User: The target is the UPF0102 protein EDC28_101475 from Gammaproteobacteria: MLFRLFPSKTAKGRHFEQDAERWLIKQGLSAVARNVRYRGGELDLVMRDGPLWVFVEVKYRQQQGFGGAHHAISQAQQQRLWQSARRYLAQQGLNEWDCQCRFDVMIYQGNQAPLWIKGAFDA

The starting nanobody is: EVQLVESGGGLVQPGGSLTLSCAASGFTRSDYMMAWYRQAPGKKRELVAFIMSKGWKFYMDSVKGRFTISRDNAKNSVYLQMNSLRAEDTAVYYCAARRMTSIGKSWGQGTLVTVSS

The predicted pose of the binder on its target:
């Protein structure tokens, strides 16, 4: 509840998403879209790594916050992210069975460098 | 090497039911998607249904409401329950698997389903 209590996308959250996008571009990924919204879900970043579609969830946590090093994405959130990714691919005229996809997490904690977790969960 | 073995095909009357099974071995990760394809004589192989590792399902329109795909991750198996079978469902049914991050598919040898009076 604490980390999900009425969080709309704030200027602070959009700052981290923009920073994550720039950081990933430096790692060789291509930016495609930000903040793609659907009923029941949102994609923070849509990136490409060659033929691979990379859907990136950006998380920010205070260093002194309750549950400090907790990086897991709940099963409910994983399902919502996959539903959103599926819709996104369909809008591009693509079938998810035939696409290469990966779900990543970028974590900003305190003033530390971001942590990039490739393939943070399977769909 | 991923290996897929289909079973459960046979001869059935229109309106009947069959359950196809596919047992997988050699999965090295938890992100395998699994699918059923079919190929009728003289036709292209077509996707019938697929199921994601976490249970998300897709069906072609002509089988929606009649066919149900399911999987048992403990047994690395996928199933196709086929009800209200029609002559047009006659085909060789193939099991397929791929990783979500890979284009490459593994295929089984196929199991024949014949729907005939």
């Amino acid at each position: 509840m604490l980390f999900r209590l009425f969080p709309s996308k704030t200027a602070k959250g959009r700052h981290f998403e923009q920073d994550a996008e720039r950081w990933l571009i430096k790692q060789g990924l291509s930016a495609v879209a930000r903040n793609v919204r659907y009923r029941g879900g949102e994609l923070d970043l849509v990136m490409r790594d060659g033929p691979l579609w990379v859907f990136v969830e950006v998380k920010y946590r205070q260093q002194q916050g309750f549950g400090g090093a907790h990086h897991a994405i709940s099963q409910a959130q994983q399902q919502r992210l996959w539903q959103s990714a599926r819709r996104y691919l369909a809008q591009q005229g693509l079938n998810e069975w035939d696409c290469q996809c990966r779900f990543d997490v970028m974590i900003y904690q305190g003033n530390q460098a971001p942590l990039w977790i490739k393939g943070a969960f399977d769909a | 090497e991923v290996q897929l073995v289909e079973s459960g095909g046979g001869l059935v009357q229109p309106g009947g039911s069959l359950t196809l099974s596919c047992a997988a071995s050699g999965f090295t990760r938890s992100d395998y998607m699994m699918a059923w394809y079919r190929q009728a004589p003289g036709k292209k192989r077509e996707l019938v249904a697929f199921i994601m590792s976490k249970g998300w399902k897709f069906y072609m329109d002509s089988v929606k409401g009649r066919f149900t795909i399911s999987r048992d991750n403990a047994k690395n198996s996928v199933y196709l329950q086929m009800n209200s079978l029609r002559a047009e469902d006659t085909a060789v049914y193939y099991c397929a698997a791929r990783r979500m991050t890979s284009i490459g598919k593994s295929w089984g040898q196929g199991t024949l389903v014949t729907v005939s009076s």

Where do they meet?

Advisor: All structures and binding effects here are computed from modelled interfaces, not measured. Numbering is sequential along each chain, and residues belong to the binder unless marked as the target's.

Target W97, in a loop, lies among binder M33, A35, Y37, L47, F50, R98 and K105. CDR2 meets the helix around target W82 and the chain's end at target D122 and A123, while CDR3 runs along the strand at target Q100 to R102.

User: Is the first step, A35S, predicted to make this a better or a worse binder?

Advisor: A35 rests against target W97. With serine, the prediction is a far worse binder. No reliable pose emerges, so the reason is an inference: a hydroxyl probably suits this nonpolar spot beside the indole ring poorly.

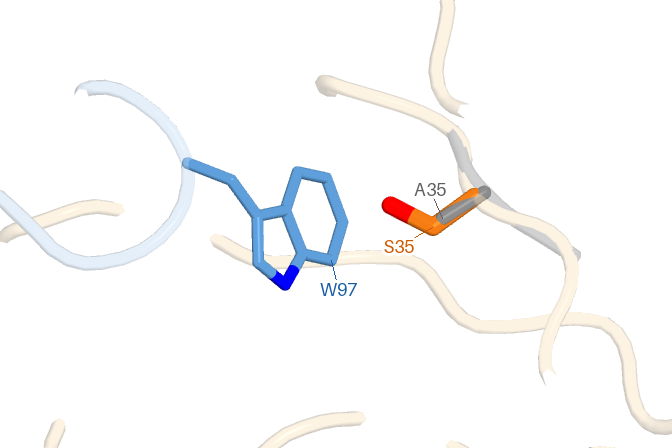
A35S laid onto the earlier design's pose beside target W97, with the old side chain gray, the new one orange and target residues blue. Only one of the repeated predictions is pictured each time, with dashes for its possible hydrogen bonds; the text goes by what most predictions agree on, which may be fewer bonds.

User: What's S30Q likely to do to binding?

Advisor: S30, in CDR1, hydrogen-bonds to target D122. The mutation is predicted to change little, so the start remains the current lead. Q30 makes no lasting contact, which suggests that bond is dispensable.

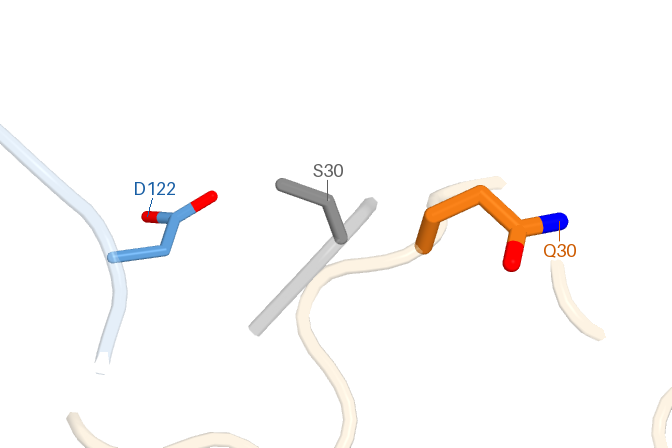
S30Q, shown with target D122.

User: Would F58Q with I103P be predicted to bind better or worse than the current lead?

Advisor: F58, in CDR2, has no consistent partner, and I103, in CDR3, lies against target Q100. The pair is predicted to bind better and becomes the current lead. Q58 reaches target R86, P103 stays on target Q100, and K54 gains a hydrogen bond to the backbone of target D122. Glutamine may suit the charged neighbour and proline may stiffen the loop, but neither can be credited alone.

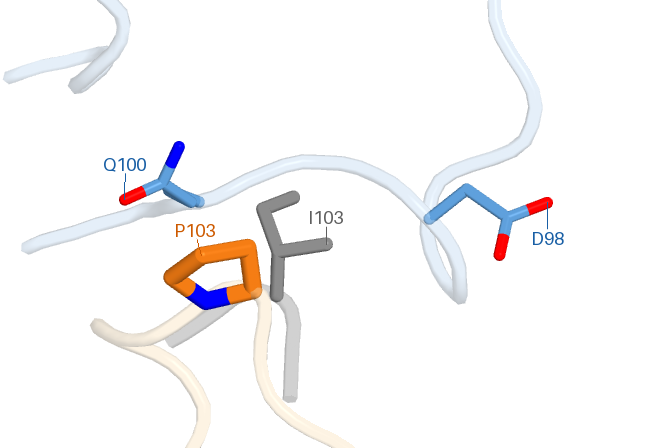
I103P, shown with target D98 and Q100.

User: I only have budget for variants expected to improve binding. Does K54N qualify?

Advisor: K54, in CDR2, hydrogen-bonds to target Q78 and the backbone of target D122 and A123. The mutation doesn't qualify; predicted binding goes down. N54 holds no steady contact, while W56 leaves target W82 and M100 leaves target F103. Asparagine probably lacks the reach and charge that serve lysine near the target's acidic end.

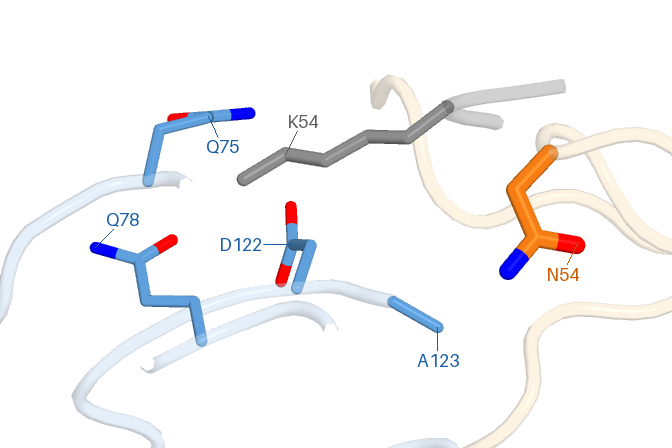
K54N, shown with target Q75, Q78, D122 and A123.

User: Is R98K predicted to give a better or a worse binder?

Advisor: R98, in CDR3, leans on target W97 and hydrogen-bonds to the backbone of target W97 and C99. Lysine gives a better predicted binder and is carried forward. It keeps the packing and the bond to target C99. Nearby, M33 and M52 gain target E96, F50 trades that residue for target N95, and M52 leaves target W82. The slimmer cation may let its neighbours settle differently.

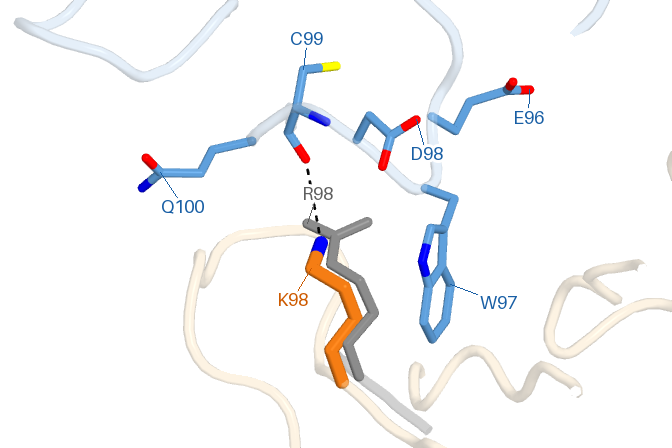
R98K, shown with target E96, W97, D98, C99 and Q100.

User: What's the likely effect of M34R?

Advisor: M34, in CDR1, only grazes target W97. Arginine is expected to diminish binding. It also makes little contact, and S30 loses its bond to target D122, though bonds form elsewhere. This position usually points into a nanobody's core, where a charge would probably be disruptive.

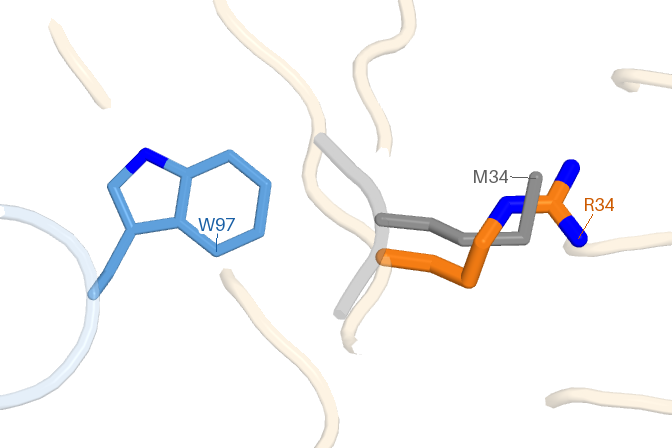
M34R, shown with target W97.

User: Would M34P, replacing that same methionine, be expected to bind better or worse than the current lead?

Advisor: Far worse, by prediction, and without a dependable pose. Proline removes a backbone hydrogen-bond donor and much of the side chain's bulk, so it may distort the strand presenting M33 and A35 to target W97.

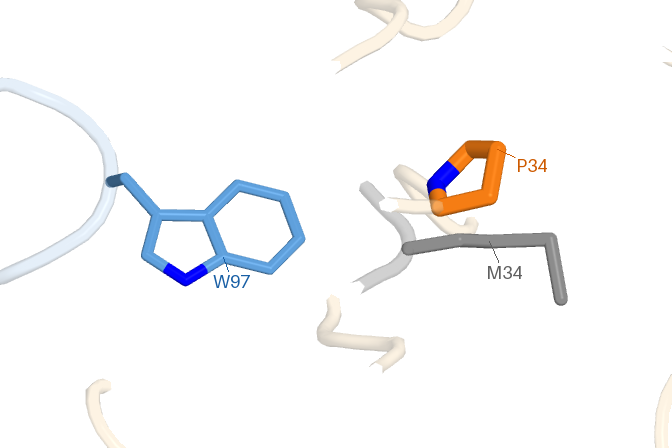
M34P, shown with target W97.

User: Does A35Y earn a place in my budget?

Advisor: It puts an aromatic ring where a methyl group meets target W97. It earns no place; predicted binding falls steeply, and the complex cannot be placed with confidence. Taken with serine, this suggests a tight space that needs something both small and nonpolar.

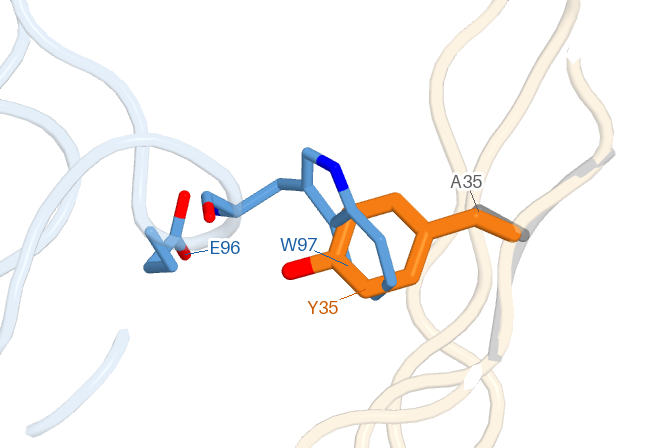
A35Y laid onto the earlier design's pose, with target E96 and W97.

User: Are D31H and P103Y together expected to make a better or a worse binder?

Advisor: D31, in CDR1, brushes target D122, and P103 rests on target Q100. The prediction is a worse binder. Both replacements keep similar contacts, but S30 loses its bond to target D122, W56 leaves target R86 and M100 leaves target W82, despite new packing elsewhere. The loops may shift, though this step cannot separate the two mutations.

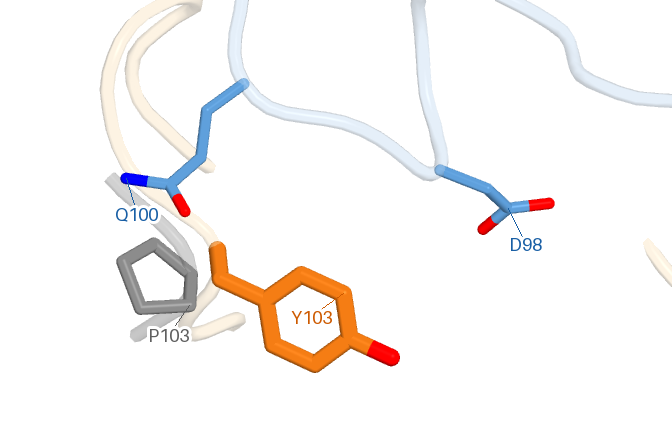
P103Y, shown with target D98 and Q100.

User: What are M34F and M100Y likely to do together?

Advisor: M34 hardly reaches target W97, whereas M100, in CDR3, nestles among target W82, E96, C101 and A123 and pairs backbones with target C101. The combination is predicted to diminish binding. F34 remains marginal. Y100 keeps the backbone pairing but turns to target D122 and A123, hydrogen-bonding to the latter. Either a vacated pocket or a crowded nanobody core could be responsible.

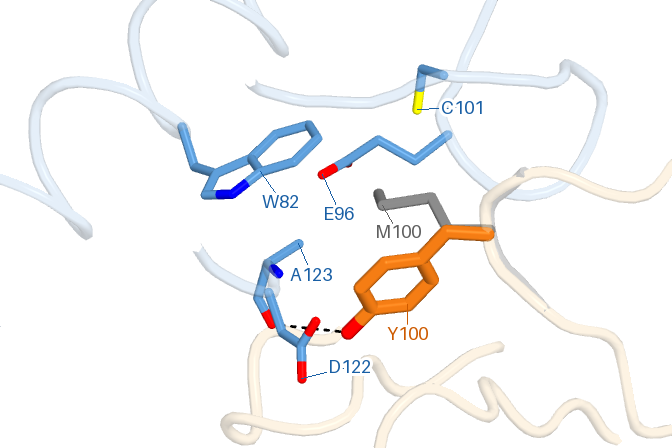
M100Y, shown with target W82, E96, C101, D122 and A123.

User: Would M100I alone, in that same pocket, be predicted to bind better or worse than the current lead?

Advisor: Worse, according to the prediction. I100 keeps methionine's contacts except target A123, and T101 comes away from target L52. A shorter, branched side chain probably fills the pocket less well than a flexible one.

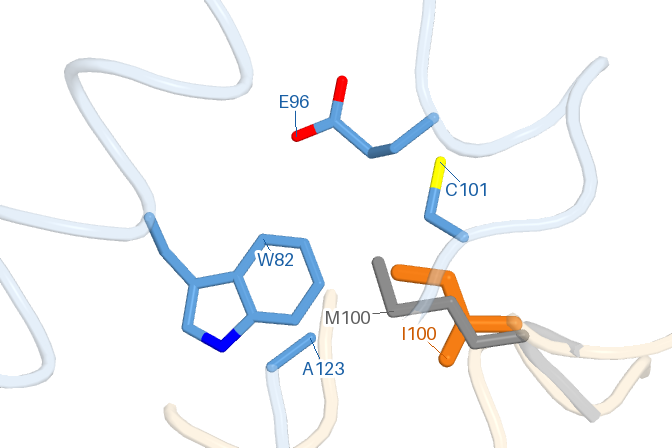
M100I, shown with target W82, E96, C101 and A123.

User: Does S53Y qualify as an improvement worth paying for?

Advisor: S53, in CDR2, now only skims target D122 and A123. The mutation doesn't qualify; predicted binding is about flat, so serine stays. Y53 is equally peripheral, and although T101 loses its backbone bond to target Q100, the position seems to tolerate a ring.

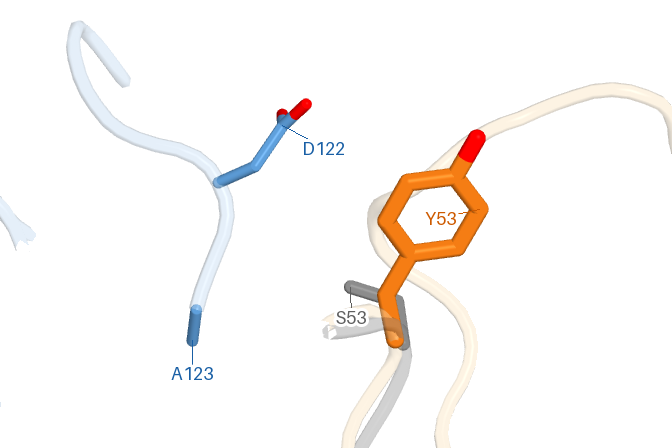
S53Y, shown with target D122 and A123.

User: With K98 now in place, is K54N predicted to make a better or a worse binder?

Advisor: Here K54 hydrogen-bonds to target Q75 and Q78 and lies against target D122 and A123. The result is a far worse predicted binder. N54 again has no stable partner, and T101 loses target L52 and Q100. A new salt bridge from R29 to target D122 apparently cannot make up for lysine's reach.

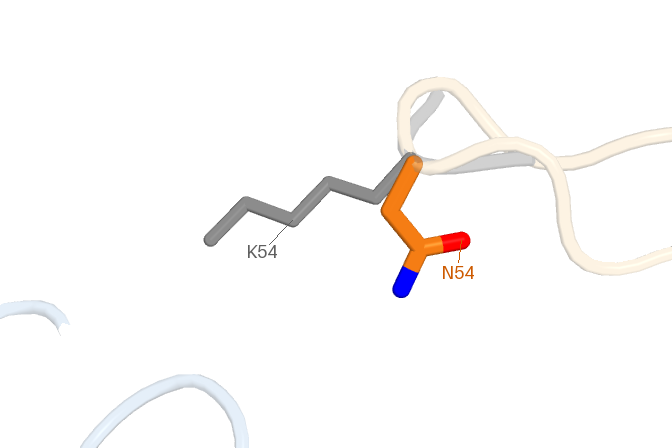
K54N, with the earlier binder laid onto the new pose.

User: What's M52V likely to do?

Advisor: M52, in CDR2, touches target E96 and A123. Valine is expected to weaken binding. It retains only target A123, and among other shifts K54 loses target Q78 and W56 loses target R86. Valine is probably too short to span both of methionine's partners.

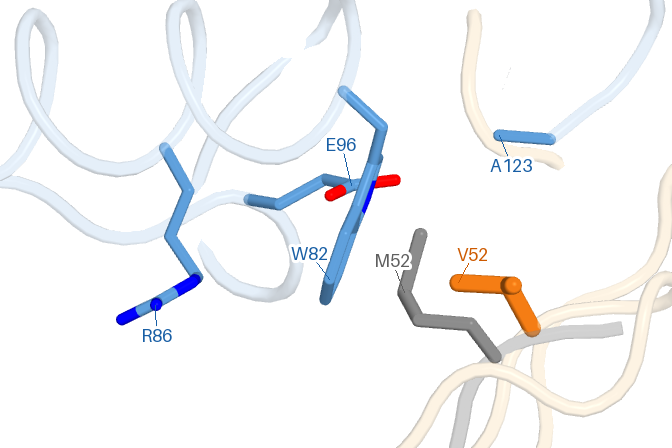
M52V, shown with target W82, R86, E96 and A123.

User: Would T101K be expected to bind better or worse than the current lead?

Advisor: T101, in CDR3, sits against target L52 and R102, with a backbone hydrogen bond to target Q100. The variant is predicted to bind worse. K101 keeps only target R102, placing like charges together, and probably fits these strands less neatly than compact threonine.

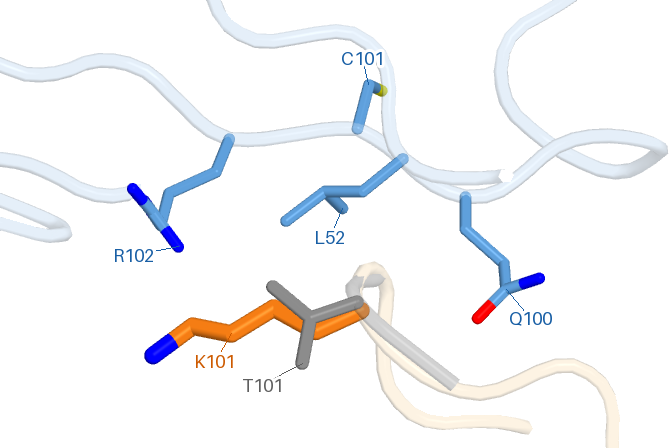
T101K, shown with target L52, Q100, C101 and R102.

User: Does T101F, facing those same strands, make my budget?

Advisor: It doesn't; computed binding drops sharply. There is no trustworthy pose to read contacts from, but both replacements are larger than threonine, which suggests limited room.

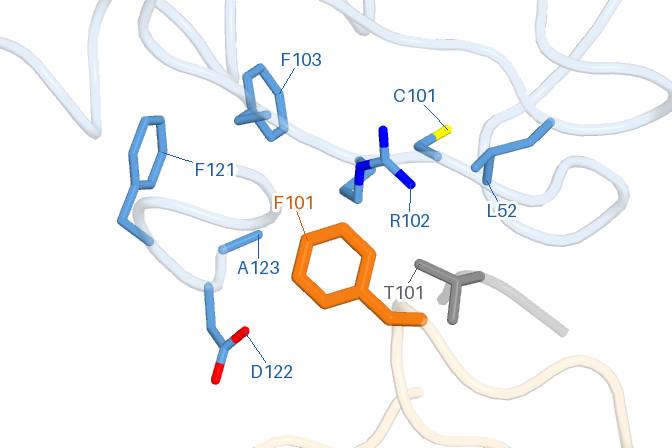
T101F, shown with target L52, C101, R102, F103 and F121 to A123.

User: Is A97F expected to turn this into a better or a worse binder?

Advisor: Binder A97, at the base of CDR3, scarcely meets target W97. Phenylalanine makes a worse binder in the prediction. It adds no real contact, while hydrogen bonds from S30 to target D122 and from T101 to target Q100 disappear. Its bulk may displace the binder's own loops.

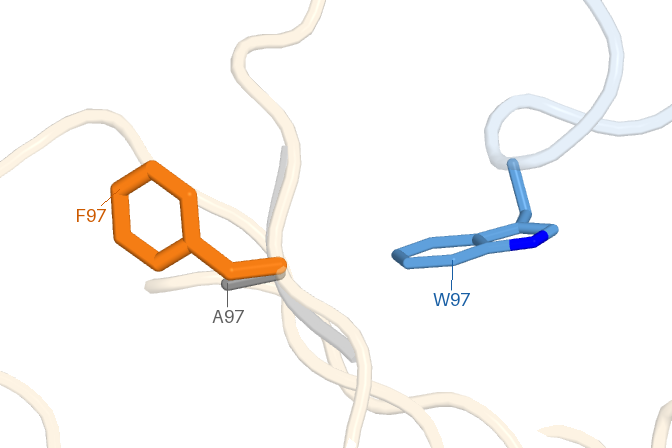
Binder A97F, shown with target W97.

User: What's W56L likely to do to binding?

Advisor: W56, in CDR2, lies against target R86 on the helix. Leucine is predicted to enhance binding and joins the current lead. L56 keeps target R86 and adds both packing and a backbone-to-backbone hydrogen bond with target A123, while the K57 backbone bonds to target R86. The smaller side chain may let CDR2 sit closer, outweighing losses such as the bond from K54 to target Q78.

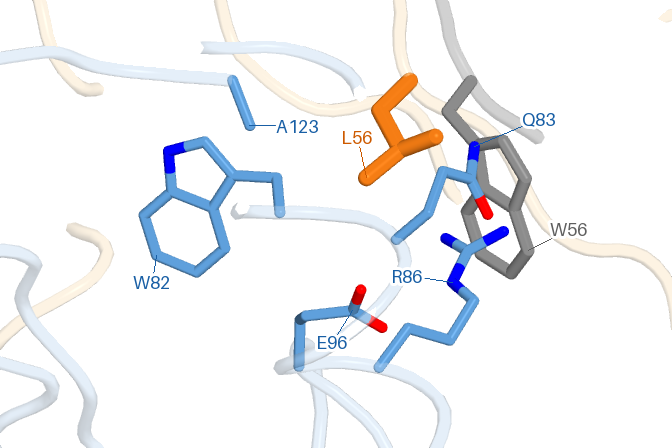
W56L, shown with target W82, Q83, R86, E96 and A123.

User: Which design ranks highest overall?

Advisor: The one carrying W56L, F58Q, R98K and I103P. Its predicted binding is far better than the start's, and its interface is modelled with confidence. Its sequence is: EVQLVESGGGLVQPGGSLTLSCAASGFTRSDYMMAWYRQAPGKKRELVAFIMSKGLKQYMDSVKGRFTISRDNAKNSVYLQMNSLRAEDTAVYYCAAKRMTSPGKSWGQGTLVTVSS

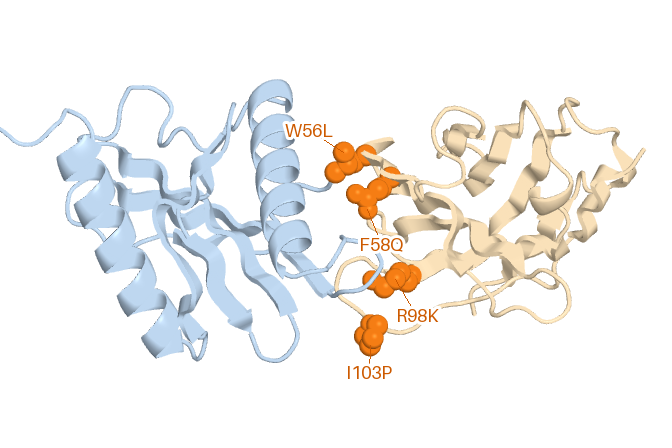
The whole final complex, with the target pale blue, the binder pale orange and side chains that differ from the start as orange spheres.

User: What does this target want from a binder?

Advisor: The predictions favor a snug, mostly nonpolar cradle for target W97, built from M33, A35, Y37, L47, F50 and A96 and flanked by K98 and K105. Position 35 does best small and nonpolar, and lysine beats arginine at 98.

Along the target's strand, they favor flexible, hydrophobic M100, which pairs backbones with target C101, and compact T101. At the helix and chain end, they favor long side chains at M52 and K54, the latter positively charged, and leucine over tryptophan at 56. Q58 and P103 are supported only as a pair.

They argue against shortening 52, 54 or 100, adding bulk at 35, 97 or 101, and putting arginine or proline at 34, which probably supports the fold. The mutations at 30 and 53 make little predicted difference.